Engineer: The target is a DUF4375 domain-containing protein from Planococcus: MTADDIWNAMVDLISGMDYPTGDAVKDEAFLLFQFHSAMEGGGHESFLNLFEEDIEKVGPSTFFHGLIQSLIRIGGAAYAEIEKKYGLPLWQGYKALEEGGLEEEAFYVLIEKADKKYTALDPQMDRLLKTYFEELYGKRGSS

The starting nanobody, numbered sequentially, is: DVQLQASGGGSVQAGGSLRLSCVASQNIFSRGFNGWYRQVPGSQRERVALISRRAIKYAGSVEGRFTISRDNAKNSIYLQMNNLKPEDSAVYYCRAAFRGVYWGQGTQVTVSS

Backbone model:
Amino acid sequence: MTADDIWNAMVDLISGMDYPTGDAVKDEAFLLFQFHSAMEGGGHESFLNLFEEDIEKVGPSTFFHGLIQSLIRIGGAAYAEIEKKYGLPLWQGYKALEEGGLEEEAFYVLIEKADKKYTALDPQMDRLLKTYFEELYGKRGSS
Amino acid sequence: DVQLQASGGGSVQAGGSLRLSCVASQNIFSRGFNGWYRQVPGSQRERVALISRRAIKYAGSVEGRFTISRDNAKNSIYLQMNNLKPEDSAVYYCRAAFRGVYWGQGTQVTVSS
């Protein structure tokens, strides 16, 4: 089973999901896969863009708690600390700017701080997610 | 006081293209979160595209077909709409969000099958 096979299986698992589904395994896989994809694509601003509707749907406290717990569960405590410190403040700044707020520079300073801490941990996230998806894919294949 | 003027709408057959323009009376699109929304009568306005200082977001229904862009020298944002579908028919509004929220007057897009 190749890395491409694992990633394709994860795309299939989360494809067409109406998050949250109530299935803890699917919801966690969705959060982790999409979080990684967004962070690779453009850091925390891309993450906020990608998840805006999901955060609004479940509420920011619920959303970030789920992401933080998922990161801890896969062994990403350092990543979880970043989101614990920056997640809600970044969301608040994002929504304030969308509503015509004035704190654009402060928002991007916070984005840059969070993004720097995230990239300083490279490439740990890739390894954590590969292990997680390998285990998840094996469990789906055996159940 | 900021004024936004939207233009470029019209009638086109499915599969066609249109380019919308929105000109601001002052330099407002270089800051904040700006973009394009659309509305069908009886429905809420929906966000079609968002452009910030460093990022762009599209509604899933238009991603890959629409492209937002900005020209700060002309105080303008644009929406290039390709491969148009009848469900894209709406009044399109530009929006600026910095030191308040400002809306353009809208421009009608009609896509016939």

Analyst: Every structure and binding outcome here is a computed prediction rather than a measurement.

Engineer: The first candidate is F33T in the binder's CDR1, where Phe33 rests against target Tyr94, Leu97 and Glu98. What happens?

Analyst: Computed binding goes down, and no reliable pose emerges. Threonine's polar hydroxyl may be a poor match for this partly hydrophobic patch.

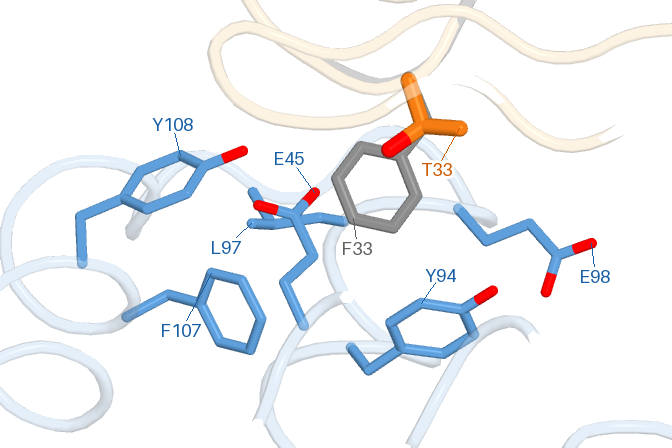
F33T is overlaid on the earlier pose near target Tyr94, Leu97 and Glu98, with the old side chain gray, the new one orange and target residues blue. In every panel, a dashed line is a polar contact in that particular model; the text goes by what most predictions agree on, which may be fewer bonds.

Engineer: What about R54L in CDR2? Arg54 forms salt bridges with target Glu45 and Asp115, hydrogen-bonds to the Gly42 backbone and lies against Tyr108.

Analyst: It underperforms the starting design in silico. Its placement is uncertain, but leucine presumably cannot replace arginine's polar interactions in these acidic surroundings.

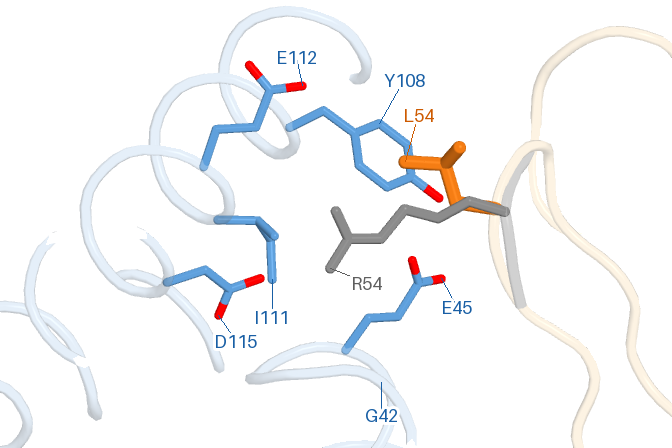
R54L is overlaid near target Gly42, Glu45, Tyr108 and Asp115.

Engineer: In CDR3, Arg99 touches target Leu102 and shares a backbone hydrogen bond with target Gly100. How does R99G fare?

Analyst: Computed binding goes up sharply, making this the best design so far. The backbone bond survives, and binder Arg53 gains a salt bridge to target Glu104. That backbone bond needs no side chain, and glycine's flexibility may let the loop settle more comfortably.

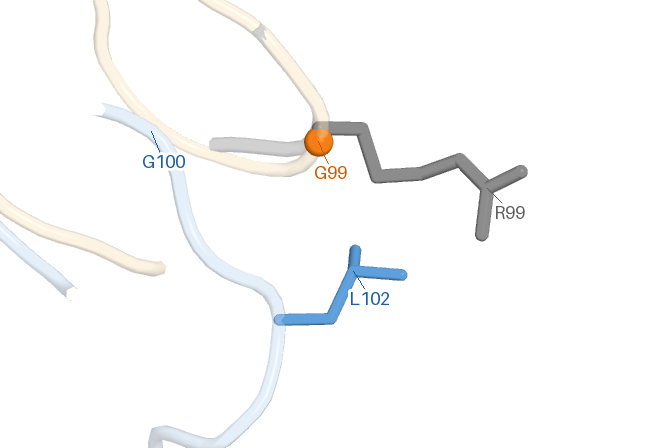
R99G is shown beside target Gly100 and Leu102.

Engineer: With R99G carried forward, the next candidate combines R54M and K57D in CDR2. Arg54 now contacts target Tyr108 and Asp115, while Lys57 meets target Asn49 and pairs with Glu52.

Analyst: This is expected to be a much weaker binder, with no dependable pose. Removing positive charges and placing aspartate near a target glutamate could both hurt, though their effects cannot be separated.

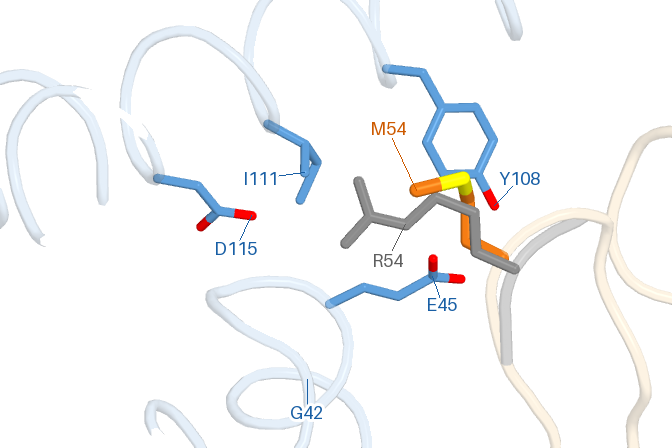
R54M is overlaid near target Tyr108 and Asp115.

Engineer: Ser52, also in CDR2, hydrogen-bonds to target Glu45 and Tyr108. What does S52T do?

Analyst: It is predicted to be strongly deleterious. Threonine keeps the hydroxyl, but branching next to the backbone might disturb its orientation. Without a trustworthy pose, that remains a guess.

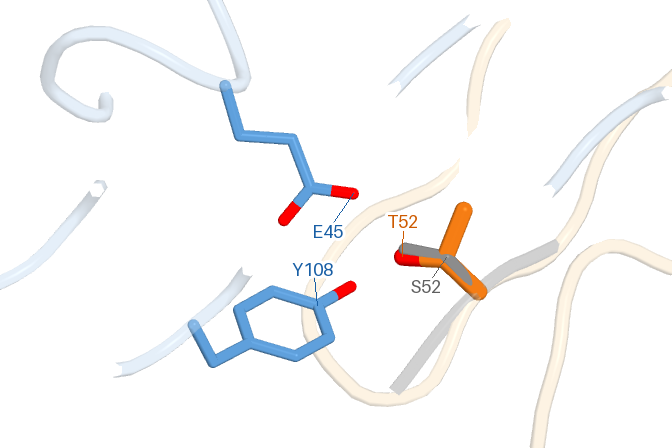
S52T is overlaid near target Glu45 and Tyr108.

Engineer: And R95H in CDR3? Arg95 donates a hydrogen bond to the backbone of target Glu98.

Analyst: Computed binding falls steeply. The nanobody adopts a different pose, in which His95 touches and hydrogen-bonds to target Ser46. Histidine is probably too short to preserve the original link.

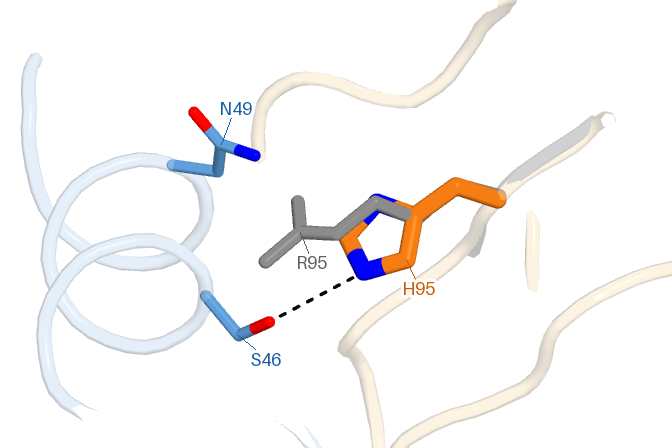
R95H appears near target Ser46 and Asn49, with the old binder laid onto the new pose.

Engineer: Next is F33V in CDR1. Phe33 still sits against target Tyr94, Leu97 and Glu98.

Analyst: This edit is expected to enhance affinity, and it joins R99G in the best design so far. Val33 gives up target Tyr94 but keeps Leu97 and Glu98. Target Glu98 also gains packing from binder Arg47 and Leu50 and a salt bridge from Lys57, so the smaller side chain may let its neighbors approach. Valine resembles threonine in shape, which suggests that nonpolar character matters, although F33T was made before R99G.

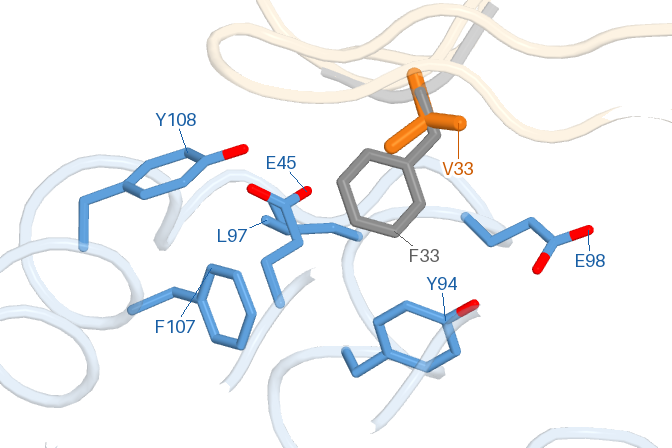
F33V is shown with target Tyr94, Leu97 and Glu98.

Engineer: In that design, Arg31 of CDR1 forms a salt bridge with target Glu104. What follows from R31P?

Analyst: It underperforms badly in silico, and the complex cannot be placed reliably. Proline removes the charge and restricts the backbone, either of which could be responsible.

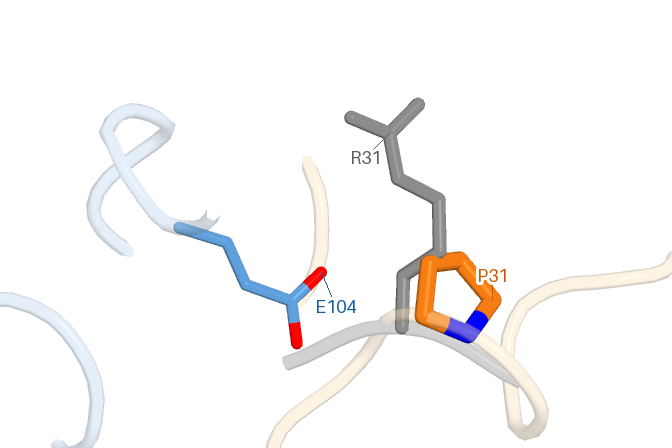
R31P is overlaid near target Glu104.

Engineer: How about R54Y? Binder Arg54 currently pairs with target Glu112 and Asp115, leans on Tyr108 and hydrogen-bonds to the Gly42 backbone.

Analyst: It is expected to reduce affinity greatly. No convincing pose emerges, but a bulky neutral ring seems a poor substitute for a flexible cation among these carboxylates.

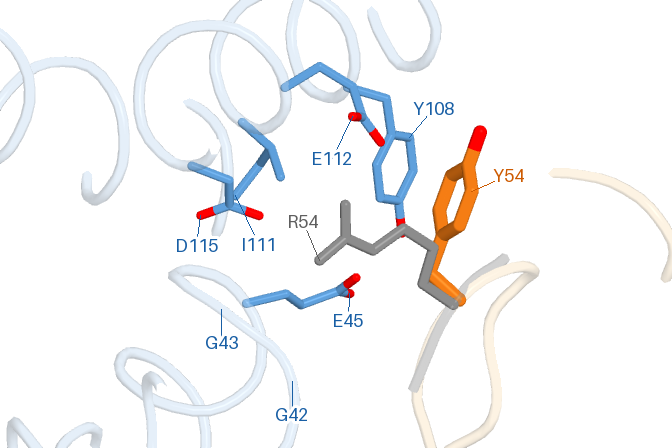
R54Y is overlaid near target Gly42, Tyr108, Glu112 and Asp115.

Engineer: Suppose R54Y comes with A55S. Arg54 has those same partners, and its CDR2 neighbor Ala55 touches target Glu45.

Analyst: The pair is predicted to be highly deleterious. The pose changes, with Tyr54 against target Met10, Val11, Ile14, Phe33, Gln34 and Ser37, and Ser55 hydrogen-bonded to target Gln34. This other surface apparently fails to make up for the original site.

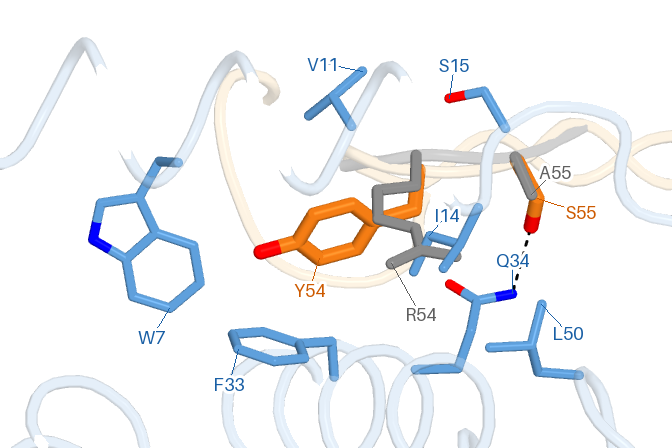
R54Y and A55S appear near target Val11, Ile14, Phe33 and Gln34, with the old binder laid onto the new pose.

Engineer: Another candidate couples R31K with R54Y. Arg31 pairs with target Glu104, and Arg54 with target Glu112 and Asp115. What is the result?

Analyst: Computed binding goes far down, leaving no credible pose. R54Y already does that alone, so this says little about the lysine.

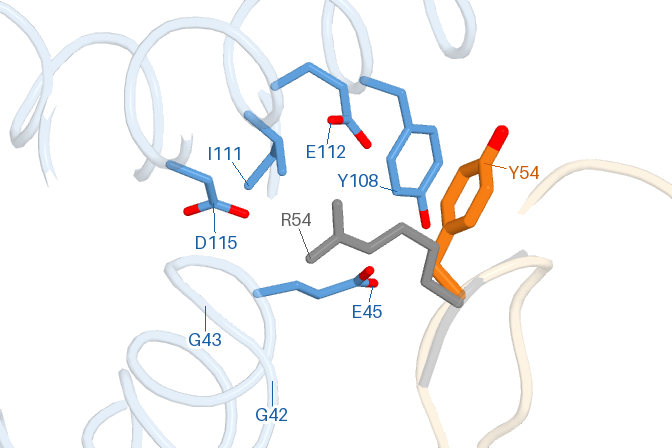
R54Y is overlaid near target Tyr108, Glu112 and Asp115.

Engineer: What of S52H with K57E in CDR2? Ser52 bonds to target Glu45 and Tyr108. Lys57 touches target Asn49, hydrogen-bonds to Tyr94 and pairs with Glu52 and Glu98.

Analyst: A much weaker binder is expected, and its contacts are uncertain. Glutamate at 57 would plausibly repel the acids that lysine attracts, though the histidine may contribute too.

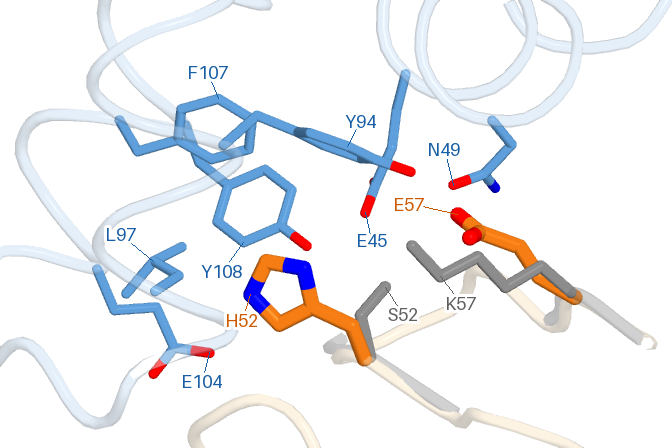
K57E and S52H are overlaid near target Glu45, Asn49, Tyr94 and Tyr108.

Engineer: R54L comes up again, now alongside Val33 and Gly99. The arginine it replaces contacts target Gly42, Tyr108, Glu112 and Asp115.

Analyst: It underperforms the best design so far by a wide margin in silico, with no settled pose. As before, hydrophobic bulk seems unable to repay the lost polar contacts.

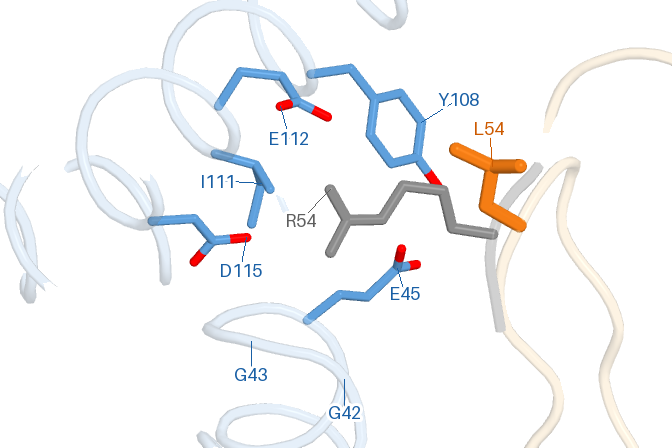
R54L is overlaid near target Gly42, Tyr108, Glu112 and Asp115.

Engineer: And R31K alone, at the CDR1 salt bridge to target Glu104?

Analyst: That is predicted to be strongly deleterious, and it yields no reliable geometry. Lysine keeps the charge, so arginine's reach or its broad, hydrogen-bonding guanidinium group may be what counts. That would fit the proline result as well.

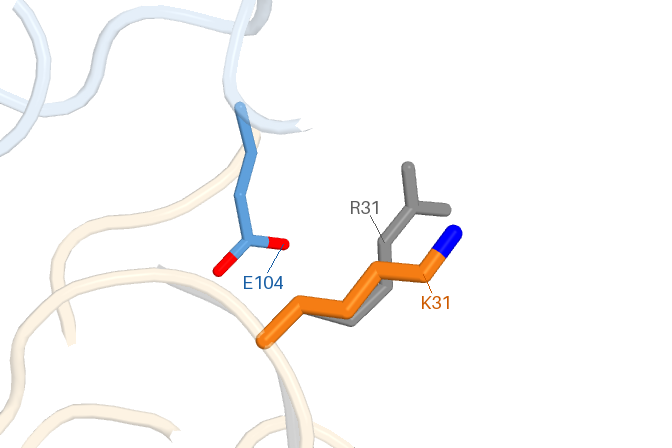
R31K is overlaid near target Glu104.

Engineer: Next come S52G in CDR2 and G99R in CDR3. Ser52 bonds to target Glu45 and Tyr108, and Gly99 bonds backbone to backbone with target Gly100.

Analyst: Together they are expected to reduce affinity severely, and the pose is unresolved. The candidate undoes the favorable R99G and removes serine's hydroxyl with nothing in its place, so both edits may cost something.

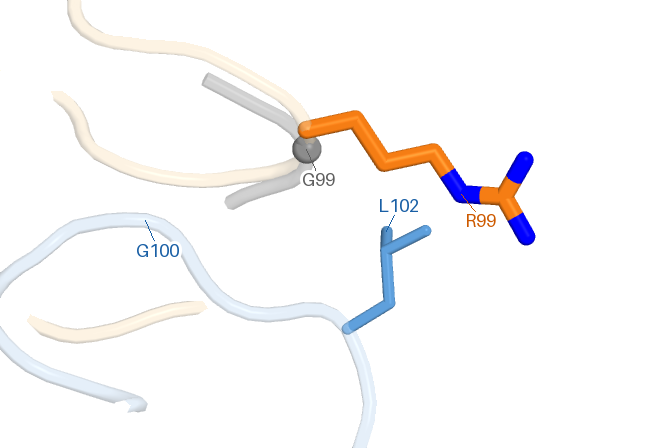
G99R is overlaid near target Gly100 and Leu102.

Engineer: Arg53 in CDR2 lies against target Glu104 and Tyr108, forming salt bridges with Glu104 and Glu105. How does R53N compare?

Analyst: Computed binding drops a long way. There is no firm pose to inspect, but short, neutral asparagine probably cannot hold those glutamates as arginine does.

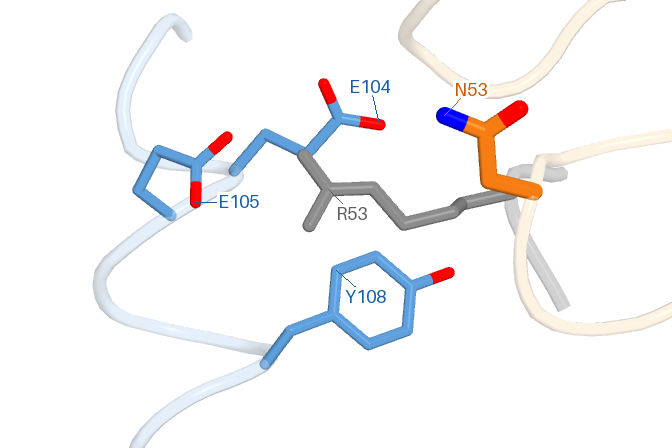
R53N is overlaid near target Glu104, Glu105 and Tyr108.

Engineer: What about A55V, where the CDR2 alanine rests on target Glu45?

Analyst: It is expected to be a weaker binder. Val55 still touches Glu45, but binder Arg47 and Leu50 lose their packing against target Glu98, and Lys57 loses its hydrogen bond to target Tyr94. The extra bulk may nudge the nanobody enough to loosen contacts elsewhere.

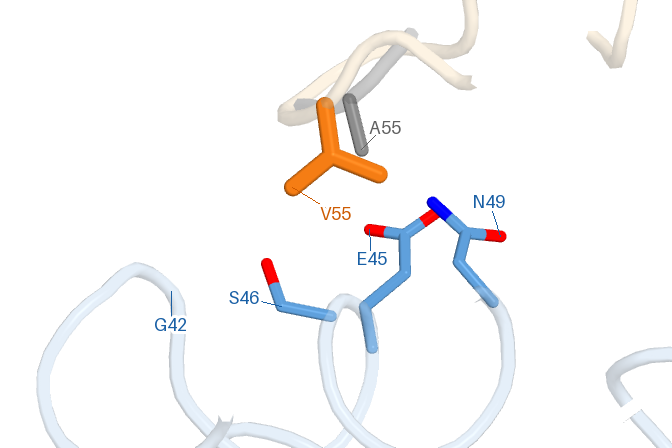
A55V is shown with target Gly42, Glu45, Ser46 and Asn49.

Engineer: Consider S52R with R54N in CDR2. Ser52 bonds to target Glu45 and Tyr108, while Arg54 engages target Gly42, Tyr108, Glu112 and Asp115.

Analyst: The combination outperforms the best design so far in silico, and both edits are kept. Arg52 lies along target Tyr94, hydrogen-bonds to its backbone and forms a salt bridge with Glu98. Asn54 only grazes target Glu45 and Tyr108.

Elsewhere, binder Arg47 gains a salt bridge to target Glu53 and loses its packing on Glu98. Binder Ile56 and Lys57 gain hydrogen bonds to target Asn49, while Lys57 releases target Tyr94 and Glu98. The new arginine may provide an anchor that makes the old one dispensable, but neither edit appears alone, so the credit belongs to the pair.

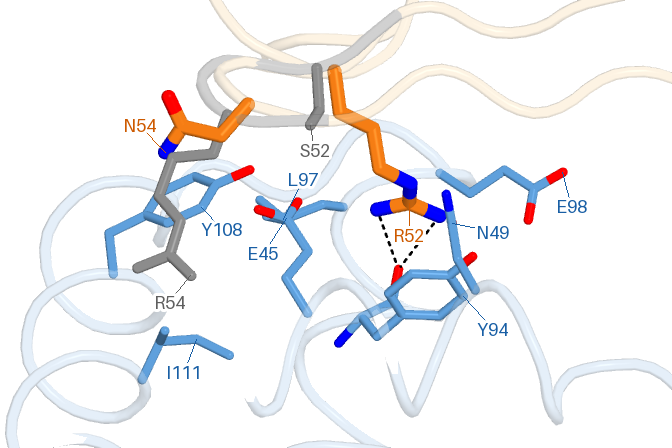
S52R and R54N are shown with target Glu45, Tyr94, Glu98 and Tyr108.

Engineer: Which design is best overall?

Analyst: The one carrying F33V, S52R, R54N and R99G. It is expected to be a much stronger binder than the start, and its interface is modeled with confidence. Its sequence is: DVQLQASGGGSVQAGGSLRLSCVASQNIFSRGVNGWYRQVPGSQRERVALIRRNAIKYAGSVEGRFTISRDNAKNSIYLQMNNLKPEDSAVYYCRAAFGGVYWGQGTQVTVSS

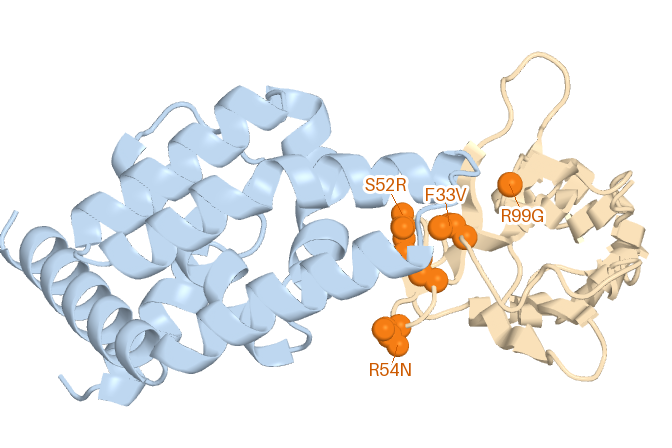
The final complex has the target in pale blue and the binder in pale orange, with side chains that differ from the start as orange spheres.

Engineer: So what does this target want from a binder?

Analyst: The predictions favor well-placed positive charges facing an acidic, mostly helical surface. Framework Arg47 and CDR2 Lys57 meet target Glu52 and Glu53, Arg47 and Arg52 meet target Glu98, and Arg53 meets target Glu104 and Glu105. Arginine is also preferred over lysine or proline at binder position 31, and over histidine at 95, where it reaches the target backbone.

Between those charges, small nonpolar side chains are favored, with Val33 against target Leu97 and Glu98, and Ala55 against target Glu45. In CDR3, Gly99 and Gly100 bond through their backbones to the target's own Gly100, while binder Phe98 and Val101 cover target Leu102 and Glu99, respectively.

The predictions argue against threonine at binder positions 33 and 52, valine at 55, asparagine at 53, and hydrophobic or aromatic replacements at 54. Acidic residues at 57 also look unfavorable, though they appear only in combinations. Giving up Arg54 is predicted to be beneficial only when asparagine takes its place and arginine arrives at 52.